Side-chain swaps in a minibinder for an NFACT domain protein

The target was an NFACT RNA-binding domain-containing protein from a viral metagenome.

Target sequence: MKTFNFNNLNIKVGASAKENWNILSESKPYHLFFHLSSFPSCFVILECNEDTIINNDMLQECANICKSNTKYRNMKNIKVDYTYCENVTKEKNVGEVSYKSNRKVKQIQI

Starting binder sequence: MRYLTEEDLEALREALTELAERLLEFYQSGNISEEEYLESARVIGDFAAAISEQKPGREDSPEFDEAYERFLAAMSRLQDNYGFPFRF

Folding the sequences together gives this model.
Amino acid sequence: MKTFNFNNLNIKVGASAKENWNILSESKPYHLFFHLSSFPSCFVILECNEDTIINNDMLQECANICKSNTKYRNMKNIKVDYTYCENVTKEKNVGEVSYKSNRKVKQIQI
Amino acid sequence: MRYLTEEDLEALREALTELAERLLEFYQSGNISEEEYLESARVIGDFAAAISEQKPGREDSPEFDEAYERFLAAMSRLQDNYGFPFRF
């Protein structure tokens, strides 16, 4: 697991399928989840507070961390999903997740 | 380095192979129409072909960029209309 800090908020990055599930399980429902939209990806979790106002700088930082920790870091214009952790559900296979509501998933392109 | 290496291109091909398999399973489970499956499979195949033609360590070709843009559009349609995610 890697940990980064941005504006006094922790950013956790899973280094394996099992670790991705572990950091998701330890998250709060109001934390933000990041994952590449169209490629295999580590999980990135921003440990924001319930009342944190999410700005574009925070989103850019987490999306960049996500992309840079994958095999697709050299791709141009990659899309990164973000949604609250409460919207993310574990599937059967370790490291696999789905979204409860696709409508609540937003994207940032980097 | 900004340009895609041979390793980068191989990683992309591996991802598209996995994606194609998951898309087939999604279709066979009755989750998308035959029309959408065939169109999305074609777009994935076109991007895979563009990846094979792309020269490592060189600027992305217009053909690669075009295939990539169509791939991104197809993935967005699958997600928005059917909830198809590639999440691991």

All structures and binding effects here are model predictions, not experimental findings.

Round 1 made the binder swaps Leu4Phe and Met75Ala. Leu4 had rested against target Asn74 and Met75, and the binder's own Met75 against target Ser38. The variant was predicted to bind far worse than its parent sequence, the best design so far. The model could not place it reliably, leaving added bulk and lost packing as possible causes.

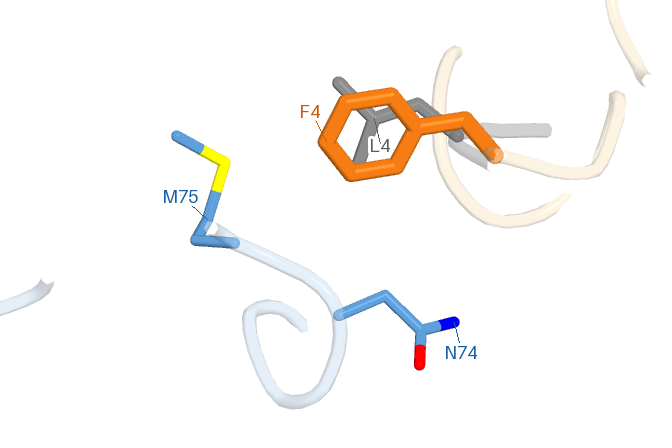
Leu4Phe near target Asn74 and Met75, with the old side chain gray, the new one orange and target residues blue. Dashes in these pictures mark polar contacts in a single prediction; the description keeps to bonds found in a majority of the models.

Round 2 paired Tyr3Met with Ala11Thr. Tyr3 had no lasting target contact, while Ala11 met target Lys71. In the predictions, the pair greatly underperformed the parent sequence. Met3 grazed target Asn74 and Thr11 added target Tyr72, but binder Asp8 and Phe71 lost packing. A branched threonine may have sat awkwardly in the first helix.

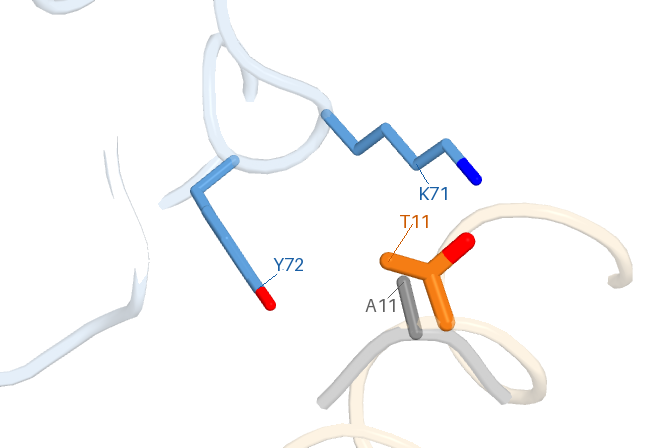
Ala11Thr with target Lys71 and Tyr72.

Round 3 combined Arg22Glu and Phe88Ala. Arg22 had formed a salt bridge with target Glu96, and Phe88, ending the binder's tail, had brushed target His35, Pro40, Ser41 and Gly95. The result was a large loss in predicted affinity. The bridge vanished, Ala88 met target Asn20, and the tail gained backbone hydrogen bonds. Putting an acid near Glu96 or removing the ring could have been responsible.

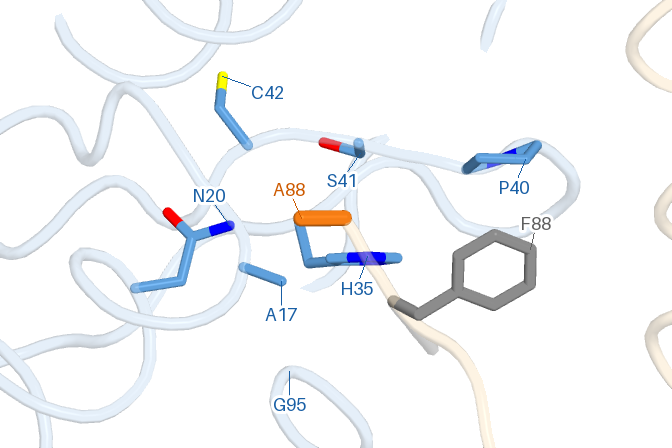
Phe88Ala with target Asn20, His35, Pro40, Ser41 and Gly95.

Round 4 tried Tyr68Phe. Tyr68, in the third helix, had lain against target Phe39 and Met75 and hydrogen-bonded to the backbone of target Lys76 and Asn77. Per the model, the swap probably lowered affinity sharply. No dependable complex emerged. Phenylalanine lacks only the hydroxyl, so those bonds may have mattered in this particular sequence.

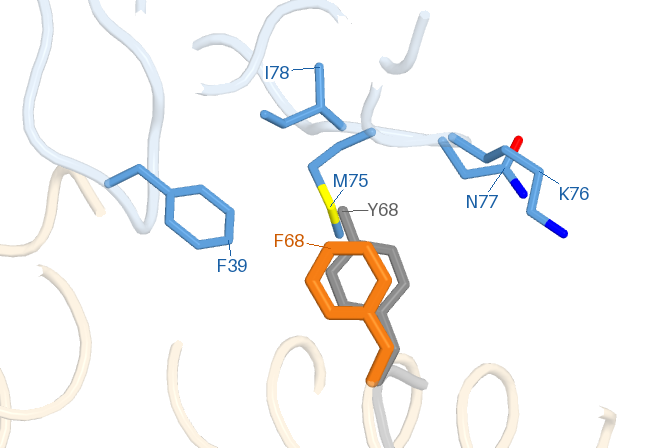
Tyr68Phe laid onto the earlier design's pose, with target Phe39, Met75, Lys76 and Asn77.

Round 5 introduced Glu53Ala and Leu72Gln. Glu53 had no regular target partner, and Leu72 only skimmed target Ser38 and Asn77. The model's reading was a probable gain in affinity, and the variant became the parent sequence. Ala53 stayed out of contact, while Gln72 settled against target Lys79, although binder Asp65 and Tyr68 lost bonds to target Lys76. Glutamine plausibly suited this polar patch better.

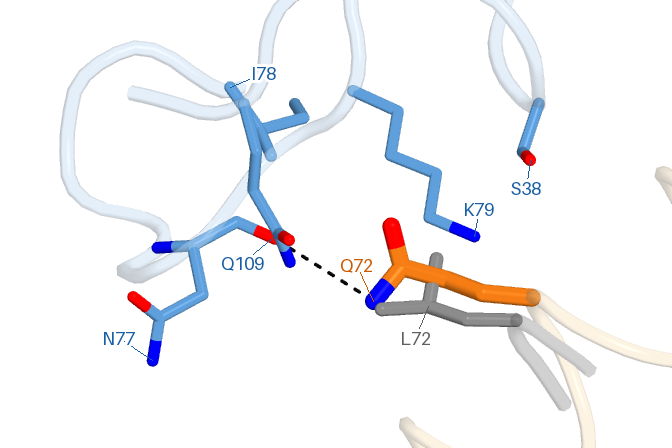
Leu72Gln with target Ser38, Asn77 and Lys79.

Round 6 tested Leu12Ile. Leu12, in the first helix, had nestled against target Phe39, Tyr72 and Met75. The swap left predicted affinity about the same and was not kept. Ile12 held Tyr72 and Met75 but lost Phe39, and binder Phe64 left target Met75. Similar size and hydrophobicity apparently sufficed.

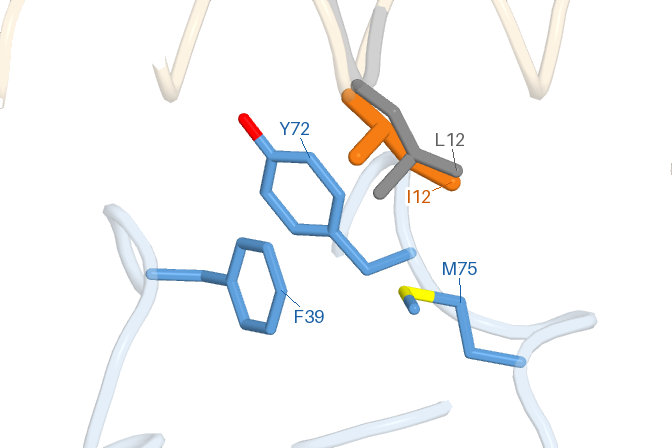
Leu12Ile with target Phe39, Tyr72 and Met75.

Round 7 made Leu12Phe and Phe88Met. Leu12 occupied that same hydrophobic patch. In this parent sequence, Phe88 lay against target Pro40, its backbone bonded to target His35 and Ser41. The variant was predicted to bind much worse. Phe12 kept leucine's partners, and Met88 kept the backbone bonds but traded Pro40 for target Glu96. Crowding at 12 or losing the ring at 88 might have hurt.

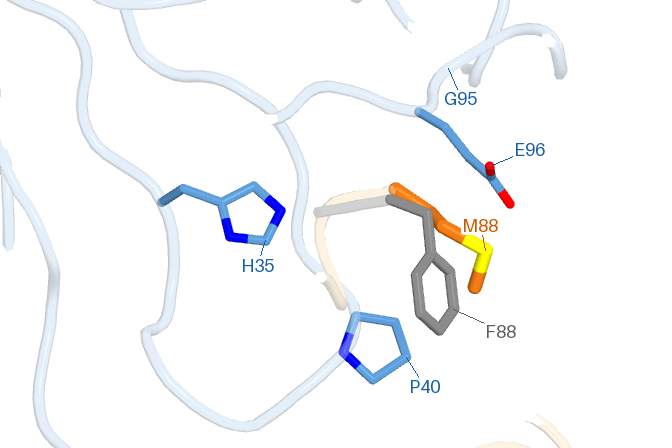
Phe88Met with target His35, Pro40, Gly95 and Glu96.

Round 8 coupled Leu12Asp with Phe88Ala, replacing the side chains that met target Phe39, Tyr72 and Met75, and target Pro40, respectively. The pair fell far below the parent sequence in the predictions. Its position on the target was unresolved. Burying a charge among hydrophobic residues is usually costly, though Ala88 may have contributed.

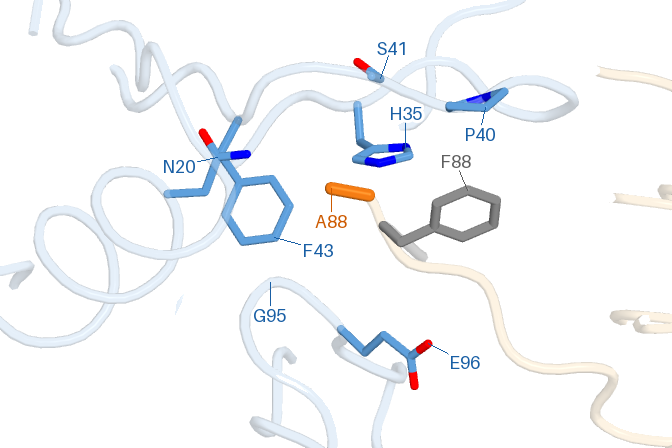
Phe88Ala laid onto the earlier design's pose, with target His35, Pro40 and Ser41.

Round 9 tried Phe47Asn and Arg87Phe. Phe47, in the second helix, had grazed target Phe39 and Met75. Arg87 had lain along target His35, Val97 and Tyr99, bonded to the backbone of target Ser37 and Val97, and formed a salt bridge with target Asp81. Predicted affinity showed a loss. Asn47 had no stable contact, and Phe87 kept only the Val97 backbone bond. Losing the positive charge was a likely contributor.

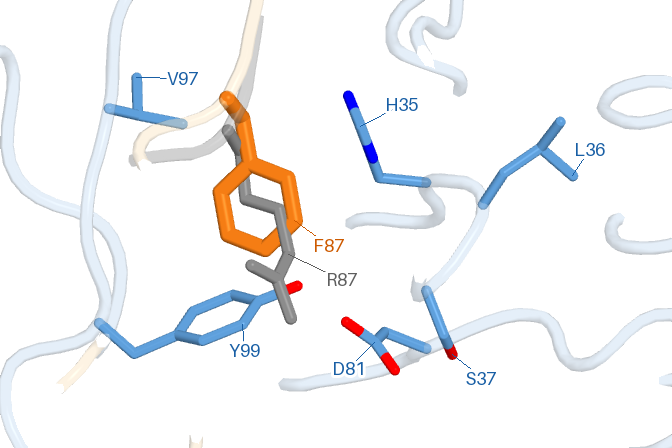
Arg87Phe with target His35, Ser37, Asp81, Val97 and Tyr99.

Round 10 joined Tyr68Trp and Met75Val. Tyr68 had touched target Phe39, Met75 and the Asn77 backbone, and binder Met75 had touched target Ser38. According to the model, these probably lowered affinity. Trp68 additionally reached target Ile78 and moved its hydrogen bond to the target's Lys76 backbone, while Val75 retained Ser38. The contacts did not explain the decline.

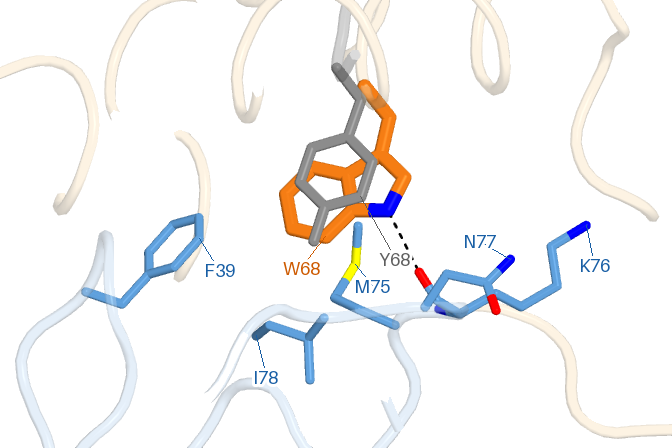
Tyr68Trp with target Phe39, Met75, Lys76, Asn77 and Ile78.

Round 11 combined Glu69Gln with Phe88Ala. Glu69 had no persistent target contact, whereas Phe88 met target Pro40, His35 and Ser41. The forecast was a probable loss in affinity. Gln69 stayed clear of the target, but Ala88 shifted to target Asn20, Phe43 and Gly95. The ring may have helped seat the tail, though it was never swapped alone.

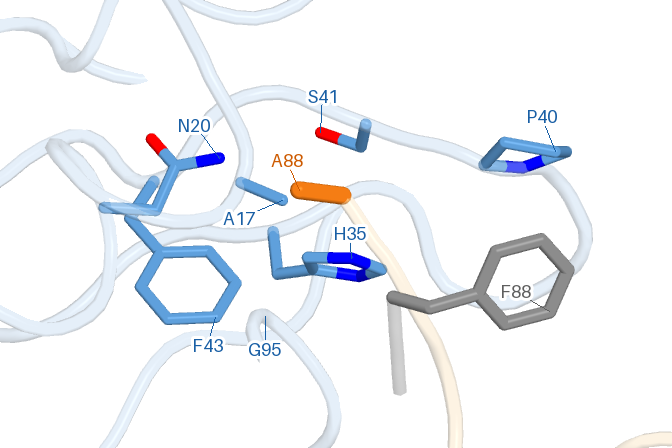
Phe88Ala with target Asn20, Pro40, Phe43 and Gly95.

Round 12 tested Leu16Met, at a first-helix position without consistent target contact. The swap decreased the binder's predicted affinity. Met16 reached target Phe39, and binder Gln79 bonded to the target's Ser37 backbone. These additions did not account for the result; perhaps leucine better supported the binder's own fold.

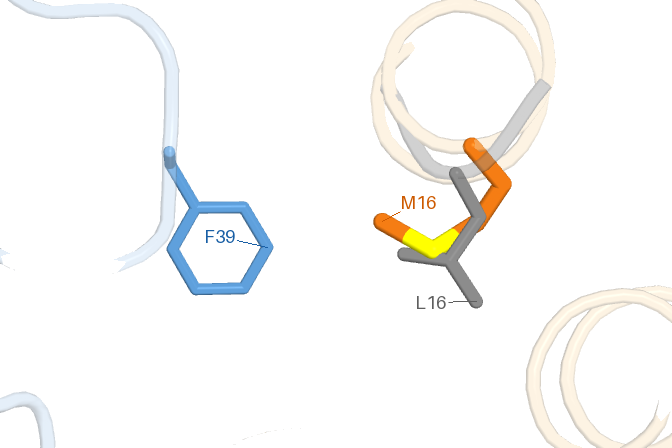
Leu16Met with target Phe39.

Round 13 made Tyr3Phe and Leu4Ala in the opening loop, where only Leu4 steadily touched the target, at Asn74 and Met75. The variant was expected to bind far worse. Phe3 merely brushed Asn74, Ala4 lost both partners, and binder Tyr68 and Phe88 each lost a hydrogen bond. Alanine was probably too short to anchor this loop, although Tyr3Phe could have shared the blame.

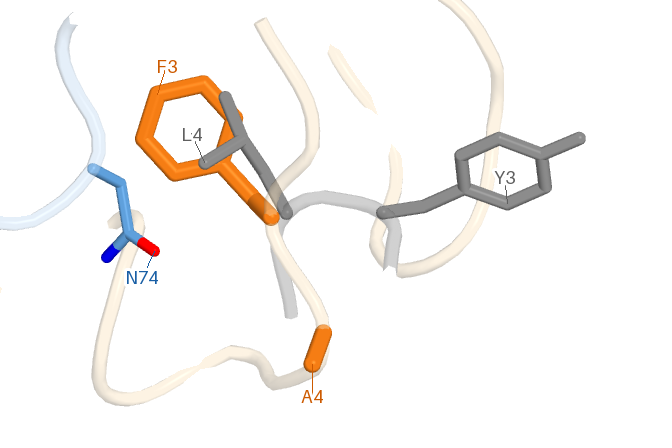
Leu4Ala and Tyr3Phe near target Asn74, with the old binder laid onto the new pose.

Round 14 applied Gln72Leu, restoring the original residue where glutamine had met target Lys79. It underperformed the parent sequence in the predictions. Leu72 again only skimmed target Ser38 and Asn77. Because Ala53 remained, this comparison indicated that glutamine itself had contributed to the gain in round 5.

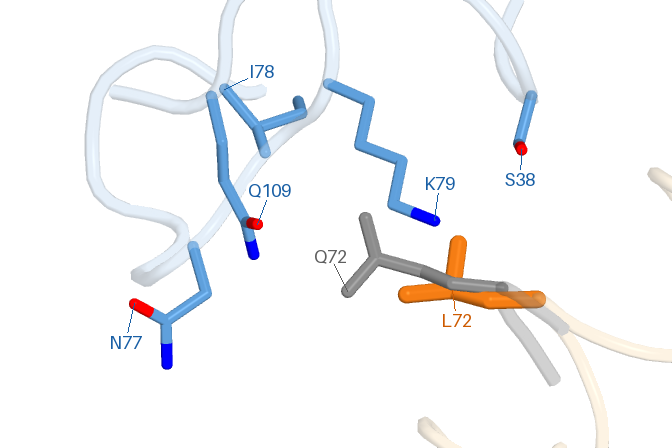
Gln72Leu with target Ser38, Asn77 and Lys79.

Round 15 tried Arg87Asn. Arg87 had stretched along target His35, Val97 and Tyr99 and paired with target Asp81. The outcome was a loss in computed affinity. Asn87 gave up that packing and salt bridge, and its backbone took over Phe88's partners, target His35 and Ser41. This single swap suggested that the site needed a long, positive side chain.

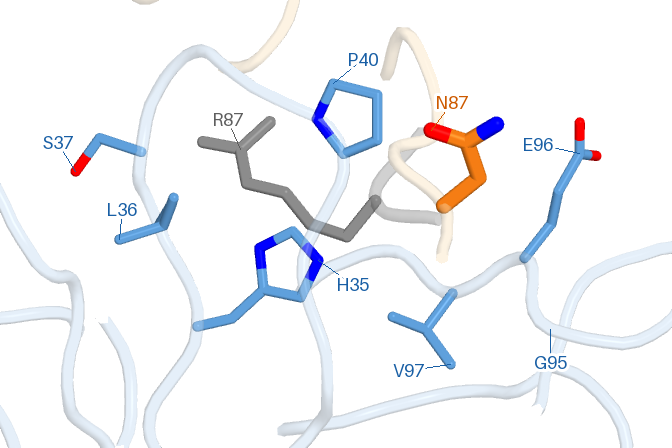
Arg87Asn with target His35, Ser37 and Val97.

Round 16 tested Phe86His. Phe86, in the tail, had leaned on target Glu91 and Ser98. Per the model, the swap probably boosted affinity, and it entered the parent sequence. His86 kept both partners and added packing and a hydrogen bond with target Glu96. A ring able to donate hydrogen bonds likely suited these acidic surroundings better.

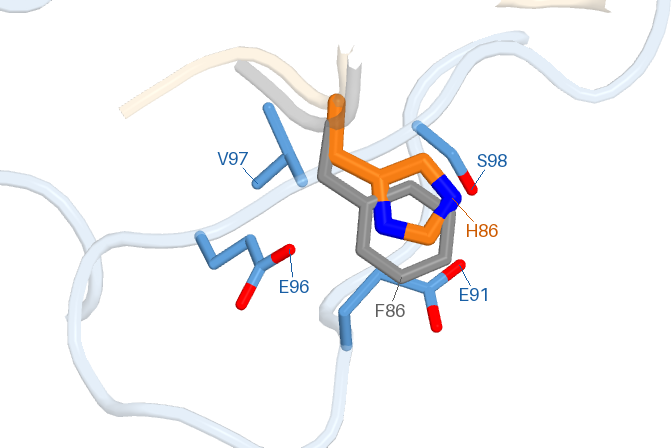
Phe86His with target Glu91, Glu96 and Ser98.

Round 17 introduced Tyr68Glu and Phe71Glu. Both rings had flanked target Phe39, with Tyr68 also meeting target Met75 and Asn77, and Phe71 meeting target Ser38. The model's verdict was a probable steep loss in affinity. It found no trustworthy binding arrangement. Charged groups were presumably poor replacements for rings covering a hydrophobic surface.

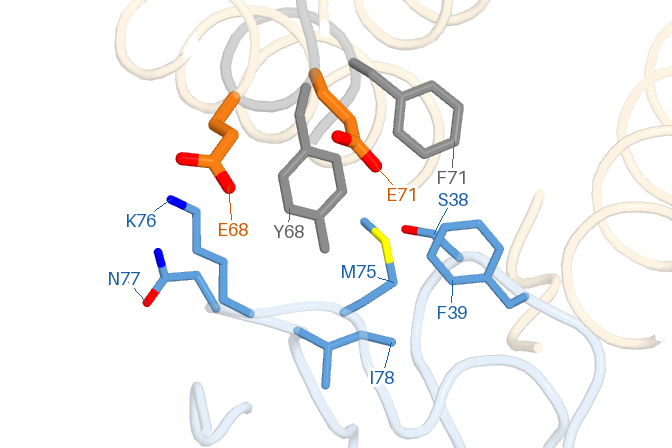
Tyr68Glu and Phe71Glu laid onto the earlier design's pose, with target Ser38, Phe39, Met75 and Asn77.

Round 18 paired Tyr68Phe with Arg87Lys. Tyr68 had contacted target Phe39, Met75 and the Asn77 backbone, while Arg87 lay by target His35, Ser37 and Tyr99 and bridged to target Asp81. Together they increased predicted affinity, and both joined the parent sequence. Phe68 lost the hydrogen bond but gained target Ile78, and Lys87 preserved the salt bridge. Given round 4, the hydroxyl's value may have depended on the surrounding sequence, or lysine may have offset its loss.

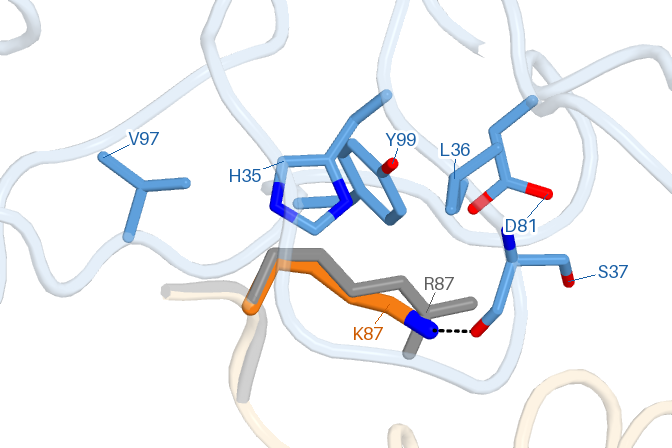
Arg87Lys with target His35, Ser37, Asp81, Val97 and Tyr99.

Round 19 made Leu4Asn and Phe71Glu. Leu4 had covered target Asn74 and Met75, and Phe71 target Ser38 and Phe39. The variant was predicted to bind much worse. Asn4 hardly reached its partners, Glu71 kept only Phe39, and binder Leu12 and Ala15 slipped off Phe39. New salt bridges to target Lys71 and Arg73 apparently could not repay the lost hydrophobic packing.

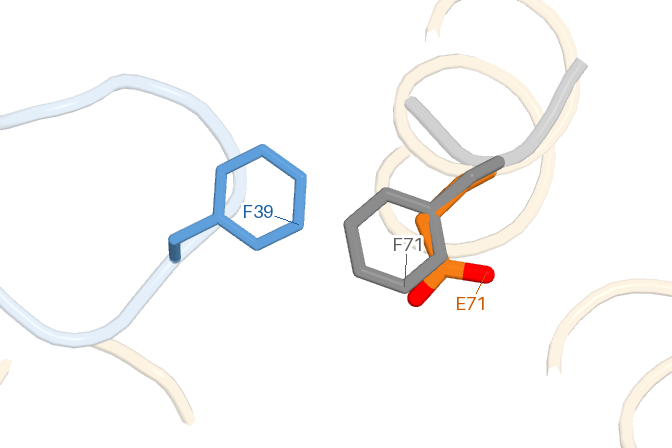
Phe71Glu near target Phe39, with the old binder laid onto the new pose.

The best design came from round 18 and carried Glu53Ala, Tyr68Phe, Leu72Gln, Phe86His and Arg87Lys. It was predicted to bind far better than the starting binder, with a confidently modelled interface.

Best binder sequence: MRYLTEEDLEALREALTELAERLLEFYQSGNISEEEYLESARVIGDFAAAISAQKPGREDSPEFDEAFERFQAAMSRLQDNYGFPHKF

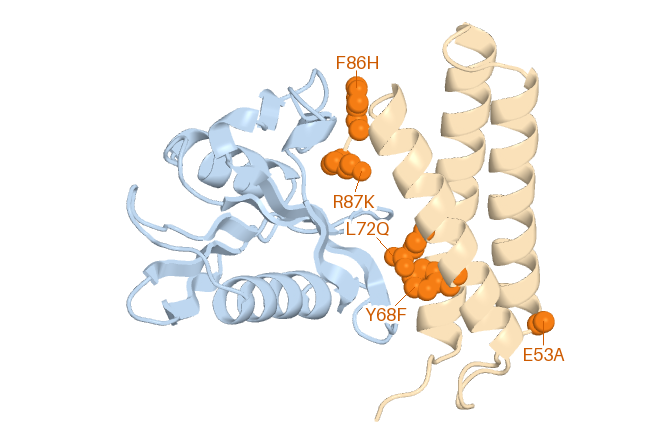
The whole final complex, with the target pale blue, the binder pale orange and side chains differing from the start as orange spheres.

The predictions favored hydrophobic cover for target Phe39, Tyr72 and Met75, supplied by binder Leu4, leucine or isoleucine at 12, and aromatic rings at 68 and 71. Around that patch they favored polar partners: binder Gln72 beside target Lys79, His86 beside target Glu96, and a long, positive lysine or arginine at 87 reaching target Asp81. Phe88 near target Pro40 appeared worth keeping, though it was only replaced in paired swaps.

They disfavored variants that put acids at binder positions 12, 68 or 71, moved away from Leu4, removed the charge at 87, or reversed it at 22. Extra contacts alone did not ensure better predicted binding, and a swap's effect in one sequence did not settle its value in another.